Student: The target is the iron-sulfur cluster assembly accessory protein from Fulvivirga sediminis: MDGLVPVTLTPKAVEEVKNIMTNKNIPEGYSLRIGIKGAGGCAGFTYMLGFDQKKDNDLEYKQDGIPVLVQKRETMYLLGLEVDFYEGADARGFTFVKTGENVPQ

The starting binder is a nanobody: QVQLQESGGGLVQPGGSLRLSCAASGSISSFNIMGWYRQTPGNQRELVATISSGGTTEYADSLKGRFTISRENAENTVYLQMNSLKPEDTAIYYCKYLEKILLFAYMEYWGQGTQVTVSS

The predicted pose of the binder on its target:
């Protein structure tokens, strides 16, 4: 799917990814990987992120200068995911929110 | 799997007070952060206040002193006491819930919002 962008990053998330890539010894050629941990479906998975090299089964795209990787088979689980960065007194880290989730029924 | 139910919004005169509440239900973690954000038409959602399950609070600088956030951990409910309300406080107020999923990552949930209107 040309032009598919399952996961978007906010400006705060982009800023923190750049900070990590600069300050945490991430090798040249590594990209931001966003994915899931677990089997998927309602049995339970969590979102995860890390840094990795591109593999044959990856979708790759750039967002504000950040190369992002998503496994092609995981794209359905990640559609509409927004990654932000939270920084508060008690907690610091990336946040995941699905666009359109938490709409009441 | 967290659902948020906001209440307490409405119409109030300038100088008046309102108390918002937001109850979280479902699979509630022992560590979480709850808070309030507000949004006016054509503008980005802005921070009002947050409170962690440990009781640590943060406020938007302009609102400190007029608004107070508190929570009841046993009921997973957060409250926003809004005093000395001004017309510029008119907005949709949204509850947010952050649940830790990894060492440095959180799942973010939002309520539907409750309208606060401050008008003479």
């Amino acid at each position: 799917m040309d032009g598919l962008v399952p996961v978007t990053l906010t400006p705060k998330a982009v800023e923190e990814v750049k900070n990590i890539m600069t300050n945490k010894n991430i090798p040249e050629g590594y990209s931001l990987r966003i994915g899931i941990k677990g089997a998927g479906g309602c049995a339970g998975f969590t979102y995860m992120l890390g840094f990795d090299q591109k593999k044959d089964n990856d979708l790759e795209y750039k967002q504000d200068g950040i190369p992002v990787l998503v496994q092609k088979r995981e794209t359905m689980y990640l559609l509409g995911l927004e990654v932000d960065f939270y920084e508060g007194a008690d907690a610091r880290g990336f946040t995941f929110v699905k666009t359109g989730e938490n709409v009441p029924q | 799997q967290v659902q948020l139910q906001e209440s307490g919004g409405g119409l109030v005169q300038p100088g008046g007070s309102l108390r918002l509440s937001c109850a979280a239900s479902g699979s509630i973690s022992s560590f979480n952060i709850m808070g309030w954000y507000r949004q006016t038409p054509g503008n980005q959602r802005e921070l009002v206040a947050t409170i962690s399950s440990g009781g640590t609070t943060e406020y938007a600088d302009s609102l400190k002193g007029r608004f107070t956030i508190s929570r009841e951990n046993a009921e997973n409910t957060v409250y926003l006491q809004m005093n000395s309300l001004k017309p510029e406080d008119t907005a949709i107020y949204y509850c947010k819930y952050l649940e830790k999923i990894l060492l440095f990552a959180y799942m973010e949930y939002w309520g539907q919002g409750t309208q606060v209107t401050v008008s003479s």

Where do they meet?

Tutor: Binder CDR3 pairs backbone to backbone with the target strand carrying Phe94 and Phe96, with side chains reaching target Tyr47 and Tyr86. CDR2 meets the target loop around Asp90. Numbering runs sequentially along each chain, not by an antibody scheme. Every structure and binding outcome here is computed, not measured.

Student: Step one is Ile33Val with Gly54Arg. Binder Ile33 grazes target Tyr86 and Ala91, while Gly54 has no stable contact. Does the variant bind better or worse?

Tutor: Better, by prediction, so it becomes the working design. Val33 keeps the light contacts, and Arg54 forms a salt bridge with target Asp90. That charge pairing may help, though neither mutation is tested alone.

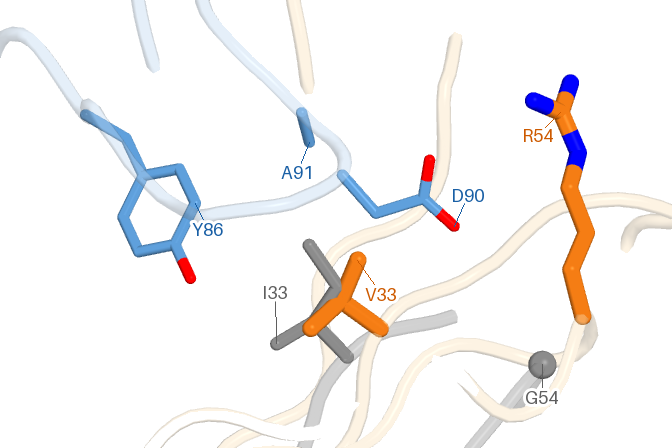
Ile33Val and Gly54Arg near target Tyr86, Asp90 and Ala91, with old side chains gray, new ones orange and target residues blue. In every panel, a dashed line is a polar contact in that particular model; some don't hold up in repeat predictions, and the text doesn't count them.

Student: Binder Thr56 rests against target Ala89 and Asp90, hydrogen bonding to the latter. Does Thr56Ile make the binder less sticky?

Tutor: No, it is predicted to be stickier, and we keep it. Ile56 touches the same residues without the hydrogen bond, so nonpolar contact seems an adequate replacement.

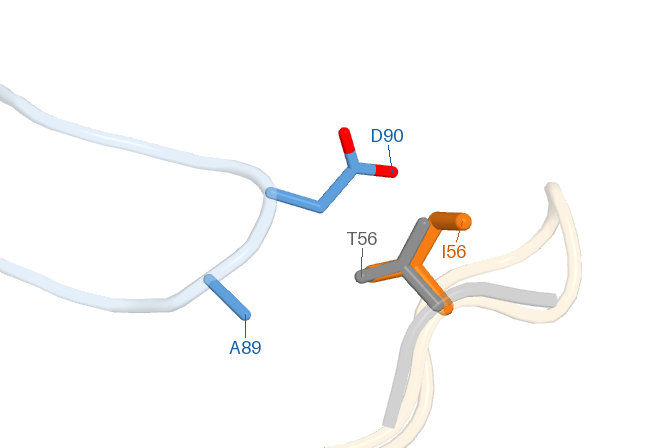
Thr56Ile beside target Ala89 and Asp90.

Student: Next come Leu102Ser and Tyr106Phe. Binder Leu102 touches target Met48. Tyr106 lies against target Ala91, Arg92 and Gly93, with backbone bonds to Phe94 and Phe96. Weaker or stronger?

Tutor: Stronger, the predictions suggest, and both carry forward. Ser102 has no lasting contact. Phe106 keeps the backbone bonds and lies against target Ala91, Gly93 and Thr95. The Met48 contact and the tyrosine hydroxyl look dispensable, but the source of the gain is unclear.

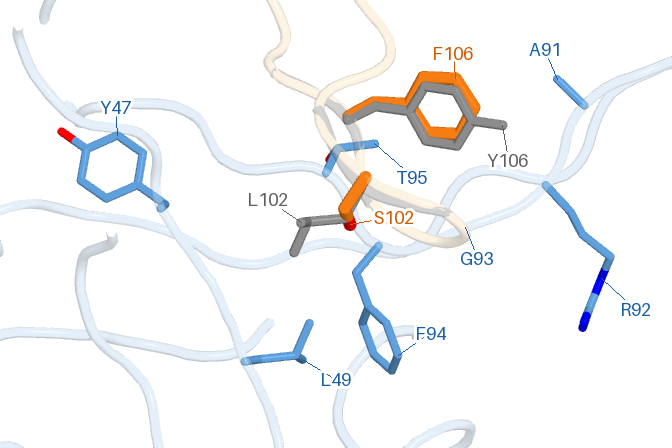
Leu102Ser and Tyr106Phe with target Tyr47, Leu49 and Ala91 through Thr95.

Student: Would Glu99Asn with Met107Val hurt the grip? Binder Glu99 has no regular partner, and Met107 touches target Tyr47 and Phe96.

Tutor: No, the modelled grip improves, and both join the working design. Asn99 also lacks a partner. Val107 retains only the Tyr47 contact, and binder Ile101 gains contact with that ring. Valine's preference for strands might help, as might removing a negative charge near an acidic target.

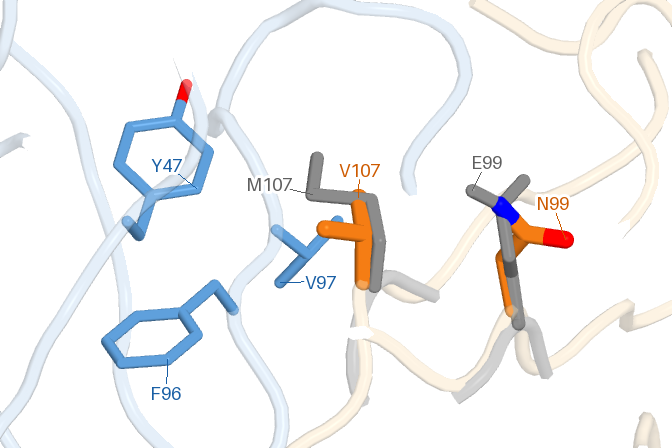
Glu99Asn and Met107Val with target Tyr47, Phe96 and Val97.

Student: Binder Phe31 lies against target Asp90 and Ala91, while Arg54 now only brushes Asp90. Should we expect improvement from Phe31Arg with Arg54Val?

Tutor: No, expect a decline, so the working design stands. Arg31 finds no consistent contact, and Val54 only skims target Asp90. Losing the ring against that loop is a plausible cost, although position 54 also loses its charge.

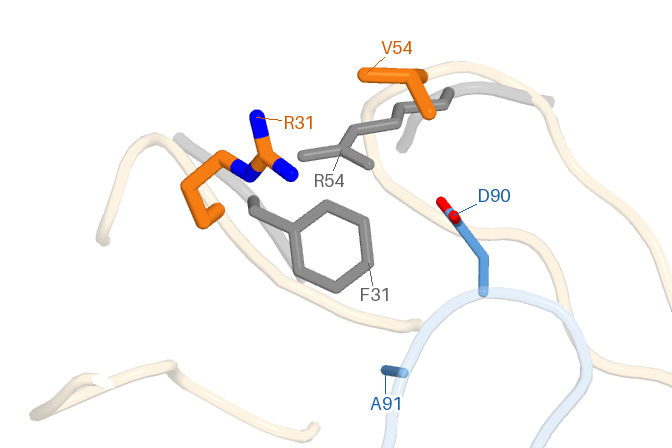
Phe31Arg and Arg54Val near target Asp90 and Ala91.

Student: Consider Ile56Arg with Phe106Tyr. Binder Ile56 touches target Asp90, and Phe106 now covers Gly93 while bonding to the strand's backbone. Is binding better or worse?

Tutor: Neither; it is computed to be about the same, and we keep neither. Arg56 lies against target Ala89 and Asp90 without a salt bridge. Tyr106 keeps its backbone bonds and adds target Ala91. Either ring seems acceptable, unless the mutations offset each other.

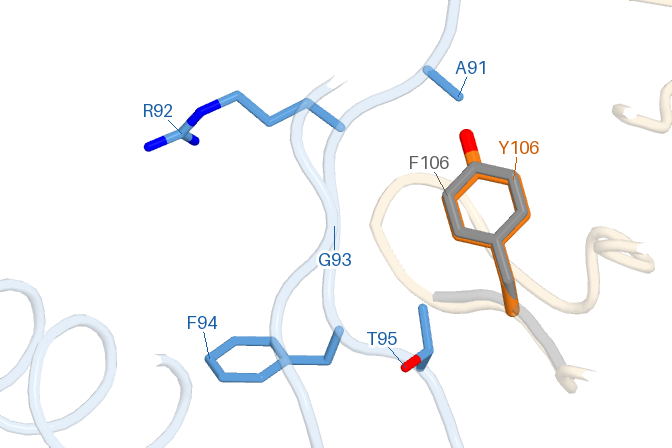
Phe106Tyr beside target Ala91 through Thr95.

Student: With binder Arg54 brushing target Asp90 and Ile56 against it, do Arg54Asn and Ile56Leu make the binder less sticky?

Tutor: No, equally sticky in the predictions, so the working design stays. Asn54 hydrogen bonds to target Asp90, and Leu56 touches Ala89 and Asp90, but binder Glu58 loses its bond to the Ala89 backbone. A positive charge at 54 appears optional.

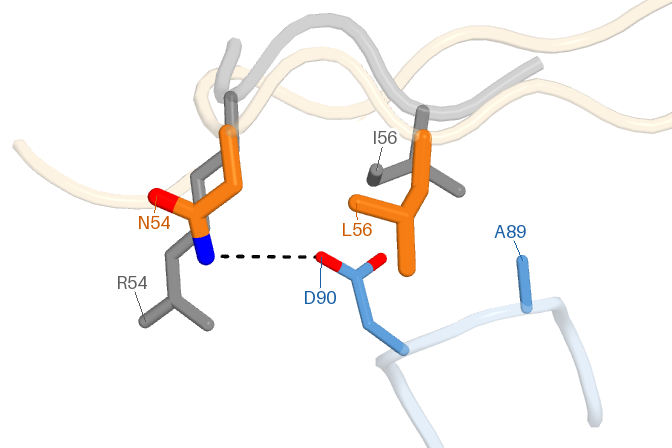
Arg54Asn and Ile56Leu beside target Ala89 and Asp90.

Student: And Ile56Val alone, shortening the side chain that meets target Asp90? Weaker or stronger?

Tutor: Probably neither; predicted binding is roughly equal, and Ile56 stays. Valine still reaches target Asp90, so the extra carbon seems to add little.

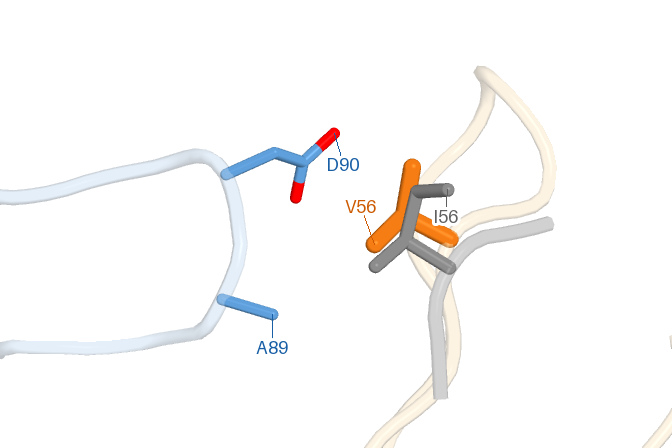
Ile56Val beside target Ala89 and Asp90.

Student: Binder Phe104 makes a backbone hydrogen bond with target Phe94. Would Phe104Pro hurt the grip?

Tutor: Yes, it is expected to weaken binding, and we drop it. The backbone bond survives and CDR2 even gains contacts, so the contacts don't explain the decline. Proline may constrain CDR3 awkwardly, or the lost ring may have supported the loop.

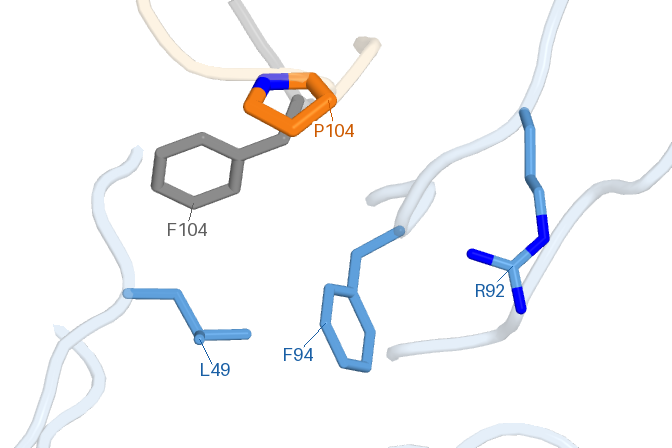
Phe104Pro near target Leu49, Arg92 and Phe94.

Student: Binder Val33 lightly touches target Tyr86 and Ala91, and Leu98 sits against Tyr86. Should Val33Asn with Leu98Ile improve things?

Tutor: No, expect a steep decline, and both are discarded. The complex cannot be modelled reliably, so there are no new contacts to read. A polar amide or altered branching could disturb the nonpolar fit around target Tyr86.

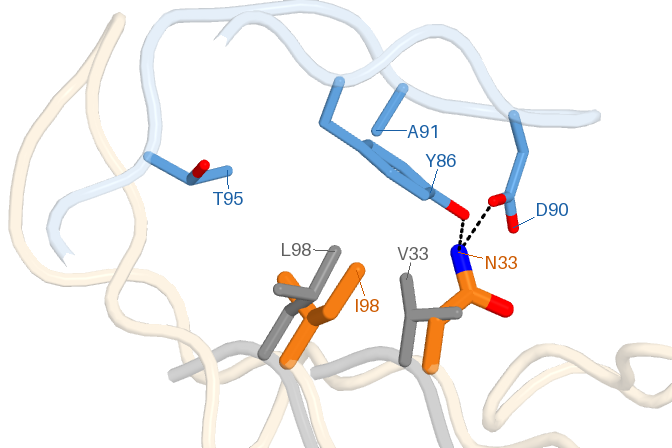
Val33Asn and Leu98Ile with target Tyr86, Asp90, Ala91 and Thr95.

Student: Now Ile101Glu with Phe106Tyr. Binder Ile101 nestles against target Tyr47 and Phe96, while Phe106 covers Gly93 along the paired strand. Better or worse?

Tutor: Far worse in the predictions, so we keep neither. Glu101 only grazes target Thr46 and Tyr47, and binder Glu108 loses target Val97. Tyr106 keeps its backbone bonds and was tolerated earlier, so I suspect the glutamate, a charge poorly suited to an aromatic patch.

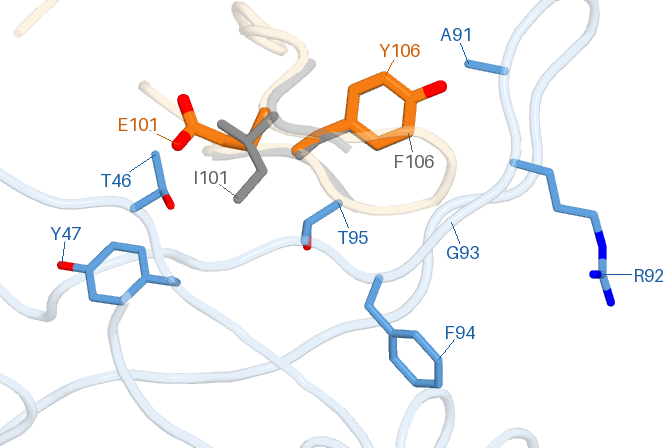
Ile101Glu and Phe106Tyr with target Thr46, Tyr47 and Ala91 through Thr95.

Student: Do Leu98Tyr and Phe106Met make it less sticky? They replace the binder's contacts with target Tyr86 and Gly93, respectively.

Tutor: Yes, much less sticky by prediction, and neither is kept. No trustworthy arrangement emerges. Tyrosine may crowd target Tyr86, or methionine may cover Gly93 less well than a flat ring does.

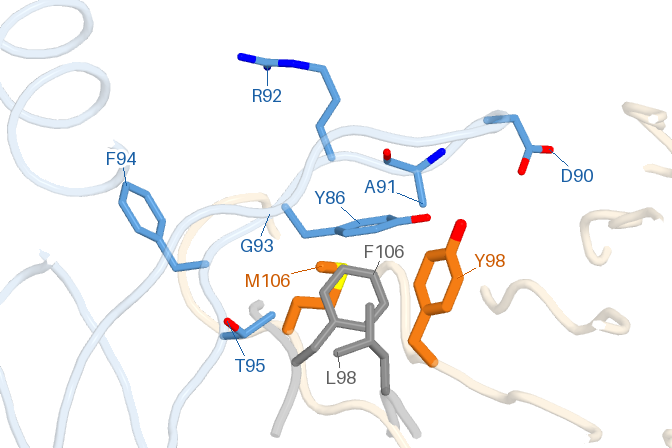
Leu98Tyr and Phe106Met with target Tyr86 and Asp90 through Thr95.

Student: Next, Phe106Ala with Glu108Asp. Binder Phe106 covers target Gly93. Glu108 hydrogen bonds to target Thr95 and the Phe96 backbone, touches Val97, and sits near the like-charged Asp84. Weaker or stronger?

Tutor: Much weaker, most likely, so the working design stands. The modelled placement becomes uncertain. Alanine could leave a gap over target Gly93, and the shorter aspartate might miss Thr95; their effects can't be separated.

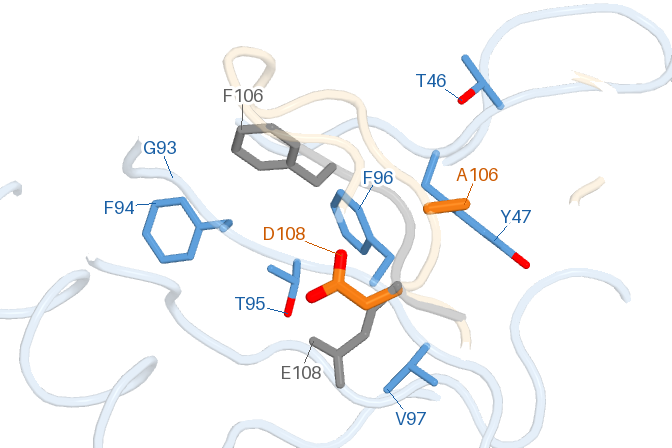
Phe106Ala and Glu108Asp laid onto the earlier design's pose, with target Thr46, Tyr47 and Gly93 through Val97.

Student: Would Arg54Ile with Ile56Tyr hurt the grip? Binder Arg54 skims target Asp90, and Ile56 rests against it.

Tutor: Yes, predicted binding weakens sharply, and both are dropped. Ile54 still skims target Asp90, and Tyr56 touches Ala89 and Asp90, which hardly explains the drop. Two bulky, largely nonpolar groups may be too much beside that carboxylate.

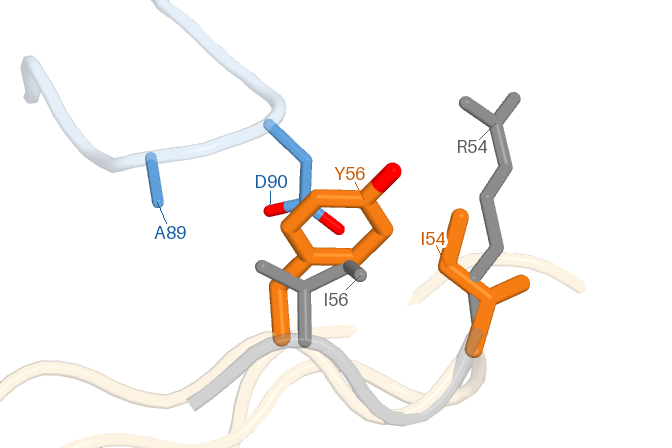
Arg54Ile and Ile56Tyr beside target Ala89 and Asp90.

Student: Binder Ile56 meets target Asp90, and Ala105 lightly touches Phe94 and Phe96. Should Ile56Leu with Ala105Asn bring improvement?

Tutor: No, expect a decline, and we keep neither. Leu56 holds the Asp90 contact. Asn105 presses against target Phe96, while binder Ile101 shifts from target Tyr47 to Thr46. Since Leu56 was tolerated in another pairing, the larger, polar asparagine is the likelier cause.

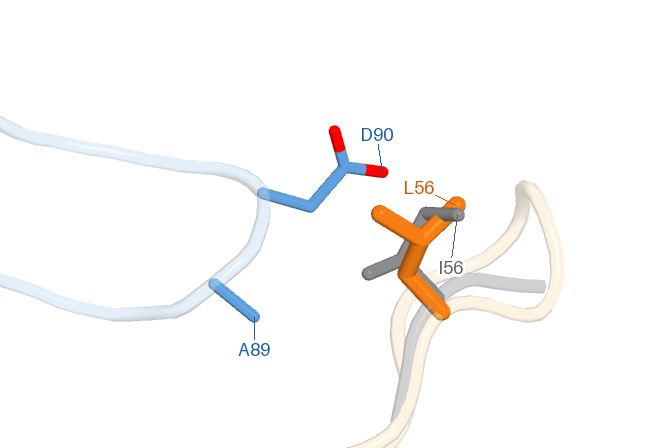
Ile56Leu beside target Ala89 and Asp90.

Student: What about Arg54Asn with Glu108Tyr? Binder Arg54 brushes target Asp90, and Glu108 engages Thr95, Phe96 and Val97, close to Asp84. Better or worse?

Tutor: Far worse, by prediction, with no dependable model of the complex, so both are dropped. Asn54 was tolerated before, which points toward Tyr108. Its ring may fit the strand poorly and forfeit the bond to target Thr95, despite removing the charge near Asp84.

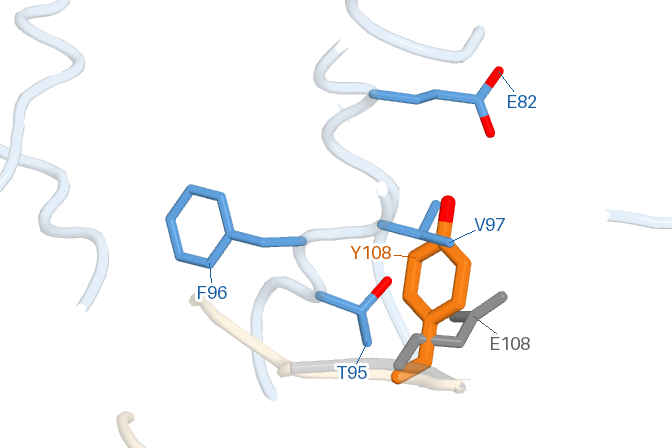
Glu108Tyr laid onto the earlier design's pose, with target Glu82, Thr95, Phe96 and Val97.

Student: Which design comes out best overall?

Tutor: The working design from step four, with Ile33Val, Gly54Arg, Thr56Ile, Glu99Asn, Leu102Ser, Tyr106Phe and Met107Val. It is predicted to bind far better than the start, with a confidently modelled interface.

Its sequence is: QVQLQESGGGLVQPGGSLRLSCAASGSISSFNVMGWYRQTPGNQRELVATISSRGITEYADSLKGRFTISRENAENTVYLQMNSLKPEDTAIYYCKYLNKISLFAFVEYWGQGTQVTVSS

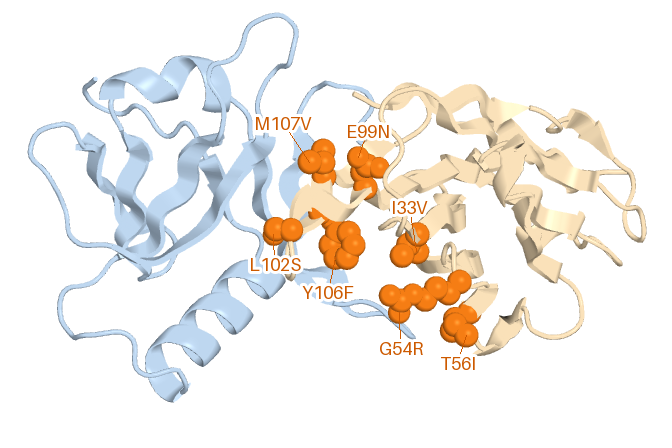
The whole final complex, target pale blue and binder pale orange, with side chains that differ from the start as orange spheres.

Student: So what does this target want from a binder?

Tutor: The predictions favor a CDR3 whose backbone at 104, 106 and 108 pairs with target Phe94 and Phe96. Around that, they favor an aromatic ring at binder 106 over target Gly93, glutamate at 108 for Thr95, leucine at 98 against Tyr86, nonpolar residues at 101 and 107 against Tyr47, and a small one at 105.

At the target's Asp90 loop, they favor binder Phe31, arginine or asparagine at 54, and a modest aliphatic residue at 56. Binder framework residues Gln39, Arg45, Tyr94 and Trp110 also meet the target's tail, though no step tests them.

They disfavor proline at binder 104 and, judging from paired mutations, charge at 101, polar residues at 33 or 105, reshaping 98 or 108, removing the ring at 31 or 106, and bulky hydrophobic groups at both 54 and 56.